The target is the disulfide bond formation protein DsbA from Massilia, a member of an enzyme family that introduces disulfides into proteins in the bacterial periplasm.

Target sequence: MPAIVSIHQDDHMIGSRDATIVLIEYGDYQCPYCRRAHAAVKHLQRRLGKQLLFAYRHFPLTNMHPYAEMAAEAAEAAGVQGRFWDMHDALFALQPQFGPHLVADLADRMEIDHDQLLDDLKRRRFQPVVERMAAEGTHLGAARTPTFFINGERHTGDSDEASLATAIMRFVA

Starting nanobody (VHH) sequence: QVQLQESGGGLVQAGGSLRLSCAASGNLSSLPMVGWYRQAPGKEREFVAAIFRDGDAIYADSVKGRFTISRDNAKNTVYLQMNSLKPEDTAVYYCASLDPRYWGQGTQVTVSS

The two are predicted to dock like this:
Amino acid sequence: MPAIVSIHQDDHMIGSRDATIVLIEYGDYQCPYCRRAHAAVKHLQRRLGKQLLFAYRHFPLTNMHPYAEMAAEAAEAAGVQGRFWDMHDALFALQPQFGPHLVADLADRMEIDHDQLLDDLKRRRFQPVVERMAAEGTHLGAARTPTFFINGERHTGDSDEASLATAIMRFVA
Amino acid sequence: QVQLQESGGGLVQAGGSLRLSCAASGNLSSLPMVGWYRQAPGKEREFVAAIFRDGDAIYADSVKGRFTISRDNAKNTVYLQMNSLKPEDTAVYYCASLDPRYWGQGTQVTVSS
């Protein structure tokens, strides 16, 4: 029984709300498969244009990836300064070598207040948001990263561009 | 409002080749992609291949290396070249865009052993 997963008002999303295809990712900034999926999603966004709405949700694998939760919190902290997607892209671009020092350097390059970002991380301001997304992901059947939902249905195949595109096309069938 | 019409099906022996055509009623370039699907008797419709506006293509694993999808914008037509055909390729073949509100009649491909 597949869960139907829909966009929330507070989701981080790119694309048109009128899109035919809604792609939701539960991901982890330290996961190598998520880094490869990031490239695949970028390419799909260019090709599908207005037909694709993409949302990213946090699912840090804290038992395996010691900085994944901090990275998710950094993306949220950048988000309240209007730079969620810039931090999102940078965190995947700097994998696997990111850590607390690189996050501060990224904030400076994005012209956001890095002192505020570091304070947000120190106080764990966004840990509750990240924890809620991860719990939601578990409840909806995410067991690994990346986990994709296409028009509300969980994608069970590989997360490379061809596999995602094929699944999108099969949804049409 | 672009409509798509399939043609080119027929009966062919295993190992043979066939080329299907998907003719668009309007500007093919207005579609971000066009896909081929097939449905064998008693089976669900399945994805075969798709071509994006930029000319890149994706294929189902079962047809990779045997089928080639292509487009001719001047003729407003997408083609599916099917080589090394097998009996399991027997199906009605349909072409469609990403948001098909209806499916056409399709074109029958029958591969005899």

The site on the target comprises helical residues R47, L48, E161, A162, A165, T166, M169 and R170, strand residue I21, and loop residues T20, Q51, V172 and A173. In the starting design, binder M33, Y37, F47, A50 and L98 surround target M169, while binder D54 and D56 form salt bridges with target R47. All structures and effects described here are computed, and none is confirmed by experiment. Each variant is compared with its parent, the best design up to that point.

D56→N is predicted to weaken binding. In the parent, this CDR2 aspartate lies against target R47 and pairs with its charge. Asparagine is similar in size but neutral, so loss of the salt bridge is a likely cause, although the variant cannot be placed reliably on the target.

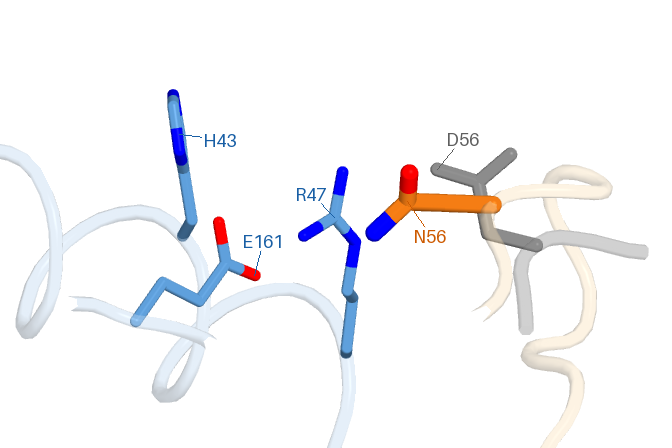
D56→N near target H43, R47 and E161, with the old side chain in gray, the new one in orange and target residues in blue. Only one of the repeated predictions is pictured each time, with dashes for its possible hydrogen bonds; some don't hold up in repeat predictions, and the text doesn't count them.

With D56→N/L98→D, predicted binding is much weaker. L98, in CDR3, normally rests against target Q51, M169 and V172, and no dependable binding mode emerges for the variant. A carboxylate probably suits this largely nonpolar patch poorly, but L98→D is not tested apart from the already unfavorable D56→N.

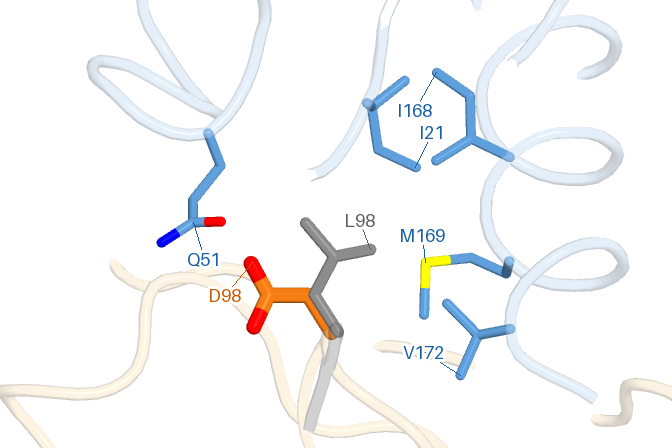
L98→D overlaid on the parent's pose, with target I21, Q51, M169 and V172.

F52→L/D99→V has a strongly negative predicted effect. In the parent, F52 of CDR2 contacts target R47, and D99 of CDR3 contacts target T20. The variant gives up an aromatic ring and a charge together, and its placement is uncertain, so the loss cannot be assigned to either mutation.

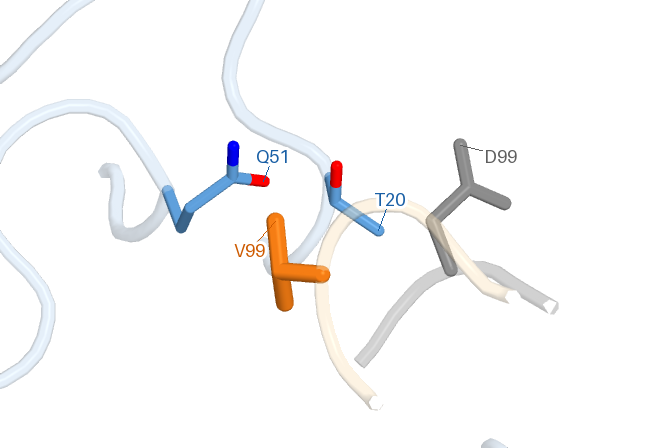
D99→V overlaid on the parent's pose, with target T20 and Q51.

L98→H makes the nanobody far less likely to bind, by the model. This mutation alone replaces the leucine that meets target Q51, M169 and V172, and it leaves no well-defined complex. The flat, polar imidazole is presumably a poor substitute for an aliphatic side chain against methionine and valine.

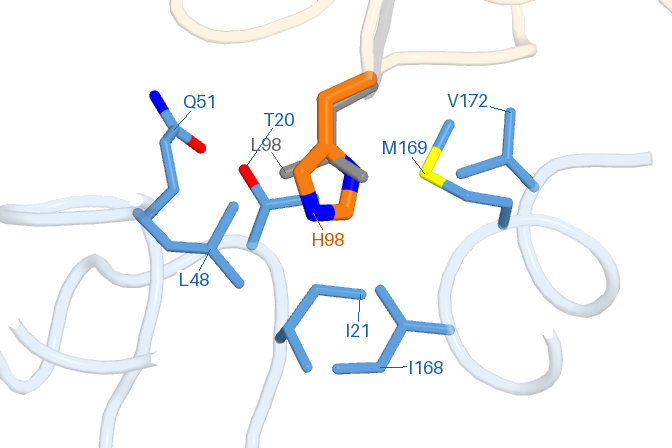
L98→H superimposed on the parent complex, among target I21, L48, Q51, M169 and V172.

Y59→H/L98→K is predicted to impair binding severely. Y59, in CDR2, only grazes target T166, whereas binder L98 is well engaged in the interface. The new contacts are uncertain and the mutations are not separated, but the result is consistent with a penalty for polar or charged groups at position 98.

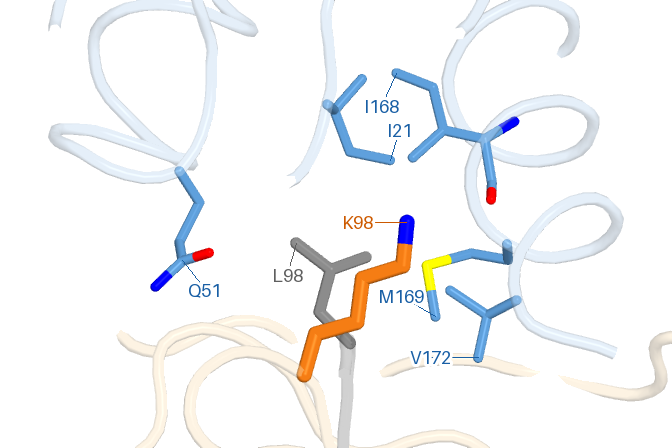
L98→K overlaid on the parent's pose, beside target I21, Q51, M169 and V172.

I58→V/L98→I is predicted to strengthen binding. In CDR2, the shorter V58 retains only marginal contact with target A165. Binder I98 keeps the contacts with target Q51 and V172 but not M169, and framework Y37 loses its contact with target A173. These losses do not explain the gain, and neither mutation can be credited alone, though both preserve aliphatic character. This variant becomes the parent.

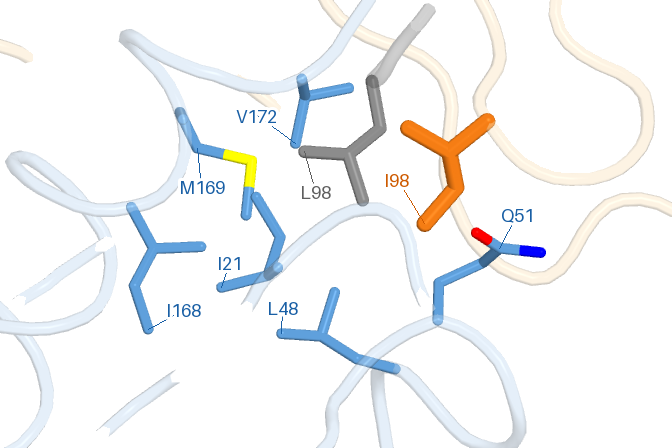
L98→I with target I21, L48, Q51, M169 and V172.

For D99→H, the predicted effect is strongly negative. Binder D99 merely brushes target Q51 in this parent, yet the histidine variant has no reliable placement. So light a contact does not account for the size of the loss; the charge or small size of aspartate may matter to the CDR3 loop.

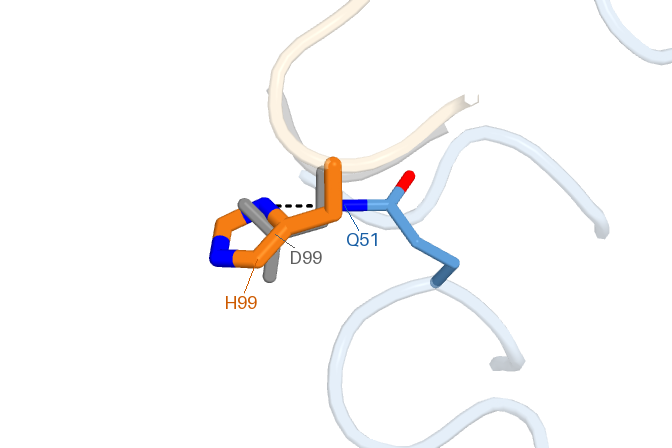
D99→H next to target Q51.

D56→W is predicted to improve binding. The salt bridge to target R47 disappears, but the tryptophan still lies against that arginine and also reaches target E161, A162 and A165. The broad indole probably covers enough helical surface to outweigh the lost charge pair, which the small asparagine could not do. W56 is carried forward.

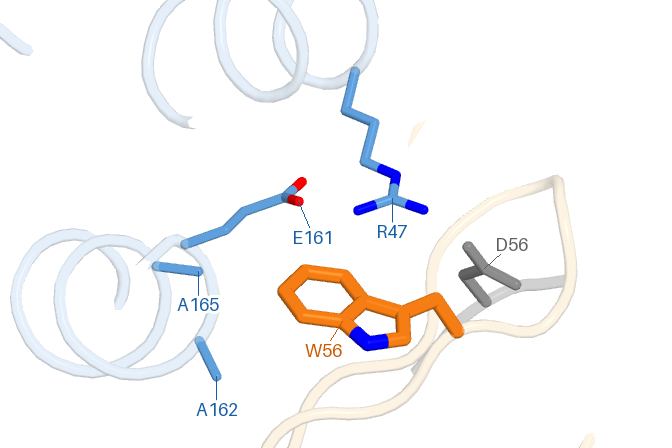
D56→W with target R47, E161, A162 and A165.

With V58→R, the nanobody is much less likely to bind, by the model. The parent's valine sits just within reach of target A165, T166 and M169, and the variant yields no trustworthy complex. A long, charged side chain may be hard to accommodate beside these uncharged residues, where valine and isoleucine both fit.

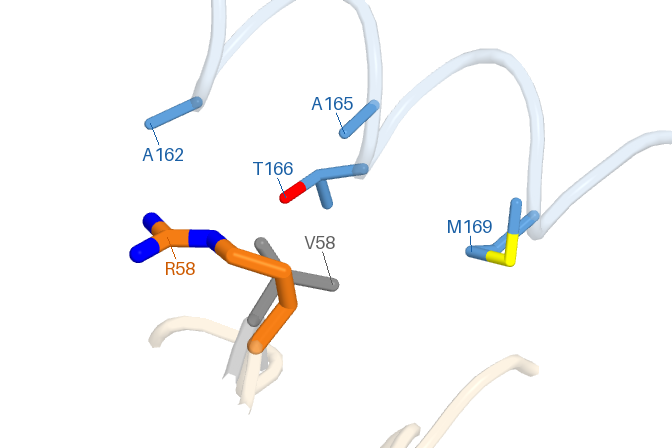
V58→R facing target A162, A165, T166 and M169.

Predicted binding is weaker after W56→K. Lysine maintains contact with target R47 but gives up E161, A162 and A165, and it forms no salt bridge with the glutamate. Reduced surface coverage is a plausible cause, perhaps compounded by a positive charge next to the arginine.

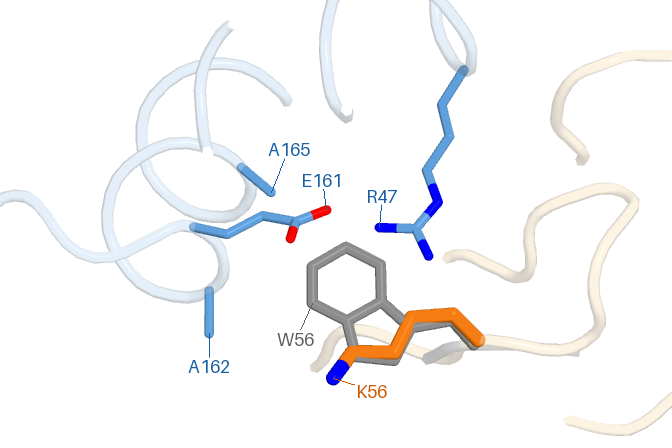
W56→K with target R47, E161, A162 and A165.

R101→W is predicted to weaken binding sharply. In the parent, this CDR3 arginine hydrogen-bonds to the backbone of target V172 and A173, at the end of the chain. Tryptophan lacks the flexible reach and charge of arginine and probably cannot reproduce that arrangement, although the variant's own contacts remain unresolved.

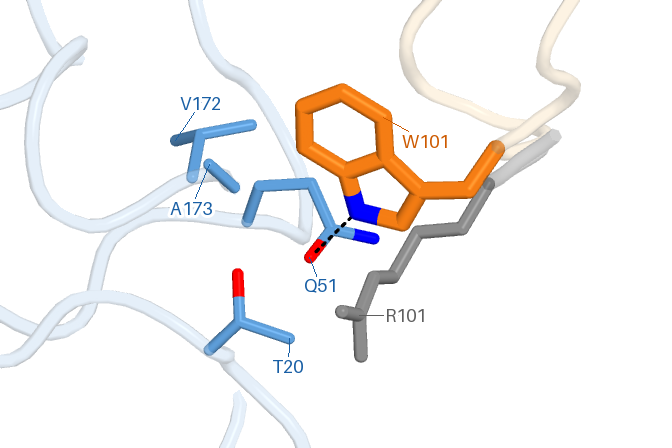
R101→W near target T20, Q51, V172 and A173.

P100→V has a positive predicted effect. Neither the parent's proline nor the new valine makes a persistent target contact from this CDR3 position. Elsewhere, binder M33 loses contact with target V172, and binder Y37 no longer packs against target M169. The contacts do not explain the improvement, which might arise from releasing proline's constraint on the loop. V100 is retained in the new parent.

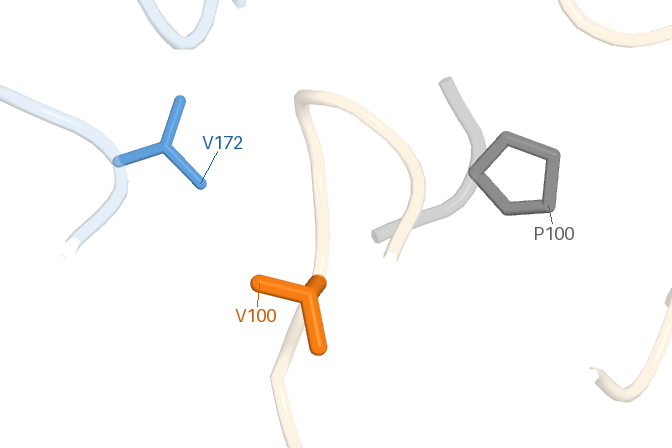
P100→V near target V172, with the parent binder overlaid on the variant's pose.

V34→I is predicted to impair binding. This CDR1 position has no stable contact with the target before or after the mutation, but framework Y37 and F47 lose their contacts with target A173 and R170, respectively. The added bulk may act indirectly, by shifting the nanobody's binding face.

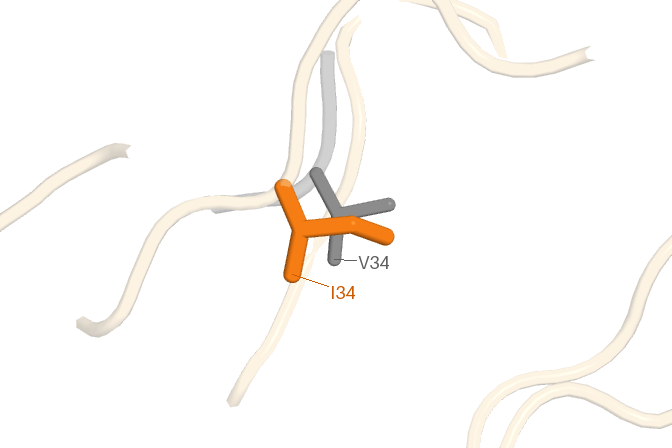
V34→I, with no target residue close enough to be drawn.

With F52→L alone, predicted binding is far weaker. In this parent the phenylalanine spans target R47, L48 and M169, whereas leucine reaches only R47. A new contact between binder V58 and target T166 does not compensate. The ring appears to be needed to bridge the two helical segments of the site.

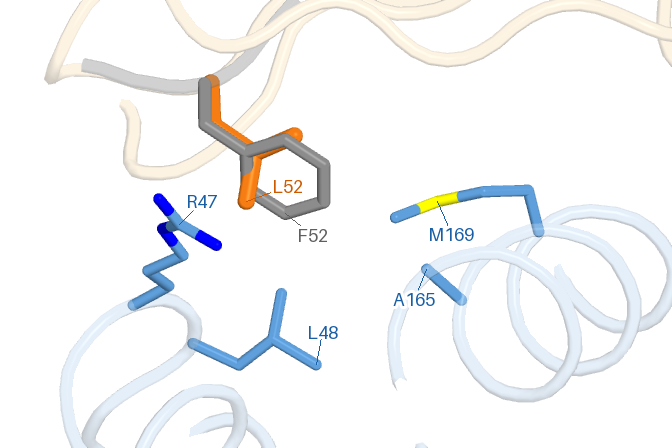
F52→L among target R47, L48, A165 and M169.

A50→I leaves the nanobody far less likely to bind, by the model. The small CDR2 alanine sits directly against target M169. The variant cannot be positioned with confidence, but a larger, branched side chain would plausibly crowd the space that the methionine occupies.

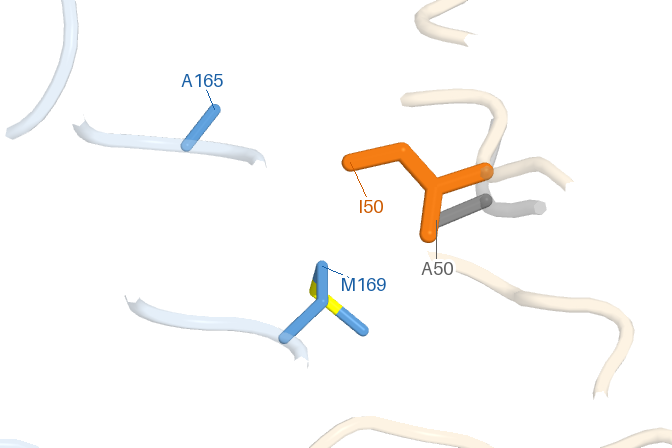
A50→I beside target A165 and M169.

Predicted binding is stronger with P32→T. The CDR1 proline only skims target R47 and L48, while threonine settles against L48. This closer fit, possibly helped by a freer backbone, may explain the gain, which comes despite the loss of contact between binder F47 and target R170. T32 joins the parent.

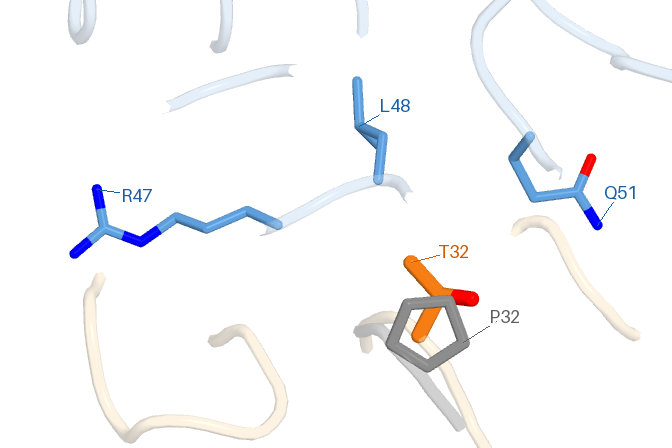
P32→T with target R47, L48 and Q51.

The predicted effect of D99→S is negative. In this parent the aspartate hydrogen-bonds to target Q51, a residue that serine scarcely reaches. The shorter, neutral side chain is probably a poorer partner for the glutamine amide.

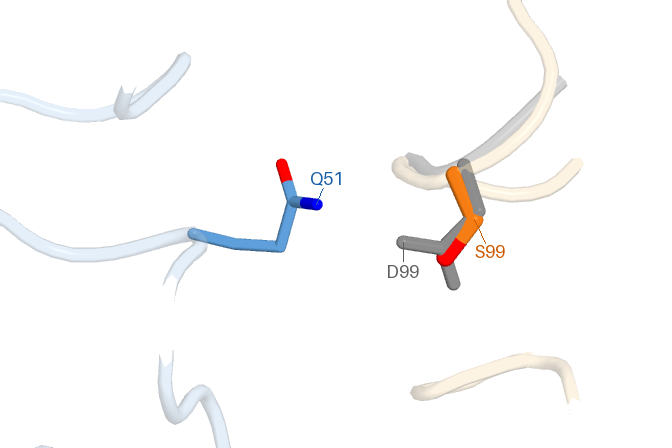
D99→S next to target Q51.

The best design overall carries P32→T/D56→W/I58→V/L98→I/P100→V. Its predicted binding is much stronger than that of the starting nanobody, and its interface is modelled with confidence.

Final sequence: QVQLQESGGGLVQAGGSLRLSCAASGNLSSLTMVGWYRQAPGKEREFVAAIFRDGWAVYADSVKGRFTISRDNAKNTVYLQMNSLKPEDTAVYYCASIDVRYWGQGTQVTVSS

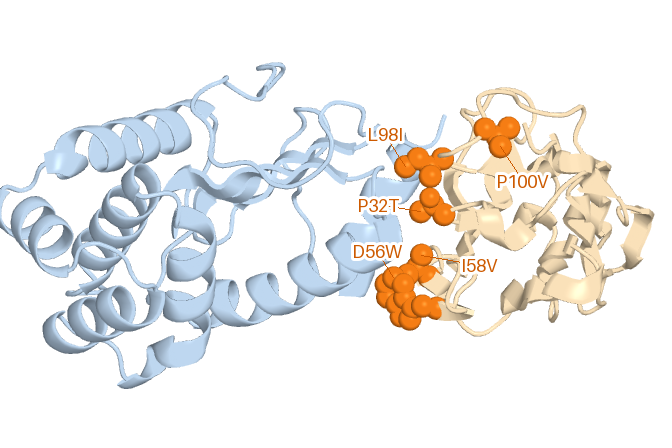
The final complex, with the target in pale blue, the binder in pale orange and the side chains that differ from the start as orange spheres.

The predictions favor a binder that encloses target M169 with close-fitting, largely nonpolar side chains. Binder M33, F47, A50 and F52 provide this enclosure, and Y37 hydrogen-bonds to the methionine's backbone. Position 50 is best kept small and position 52 aromatic. Around target R47, the favored arrangement combines a salt bridge from binder D54 with a broad tryptophan at 56 that extends to target E161, A162 and A165.

Aliphatic residues are favored at binder positions 58 and 98, with valine and isoleucine supported only as a pair; in the final design, I98 contacts target T20, I21, Q51 and V172. The model also prefers threonine at 32 against target L48, aspartate at 99 for a hydrogen bond to target Q51, and valine over proline at 100, for reasons the contacts leave open. Arginine is preferred to tryptophan at 101, although its hydrogen bonds are not among the final contacts. The binder changes to avoid, by these predictions, are polar or charged residues at 98, extra bulk at 34 or 50, leucine at 52, asparagine or lysine at 56, arginine at 58, and histidine or serine at 99.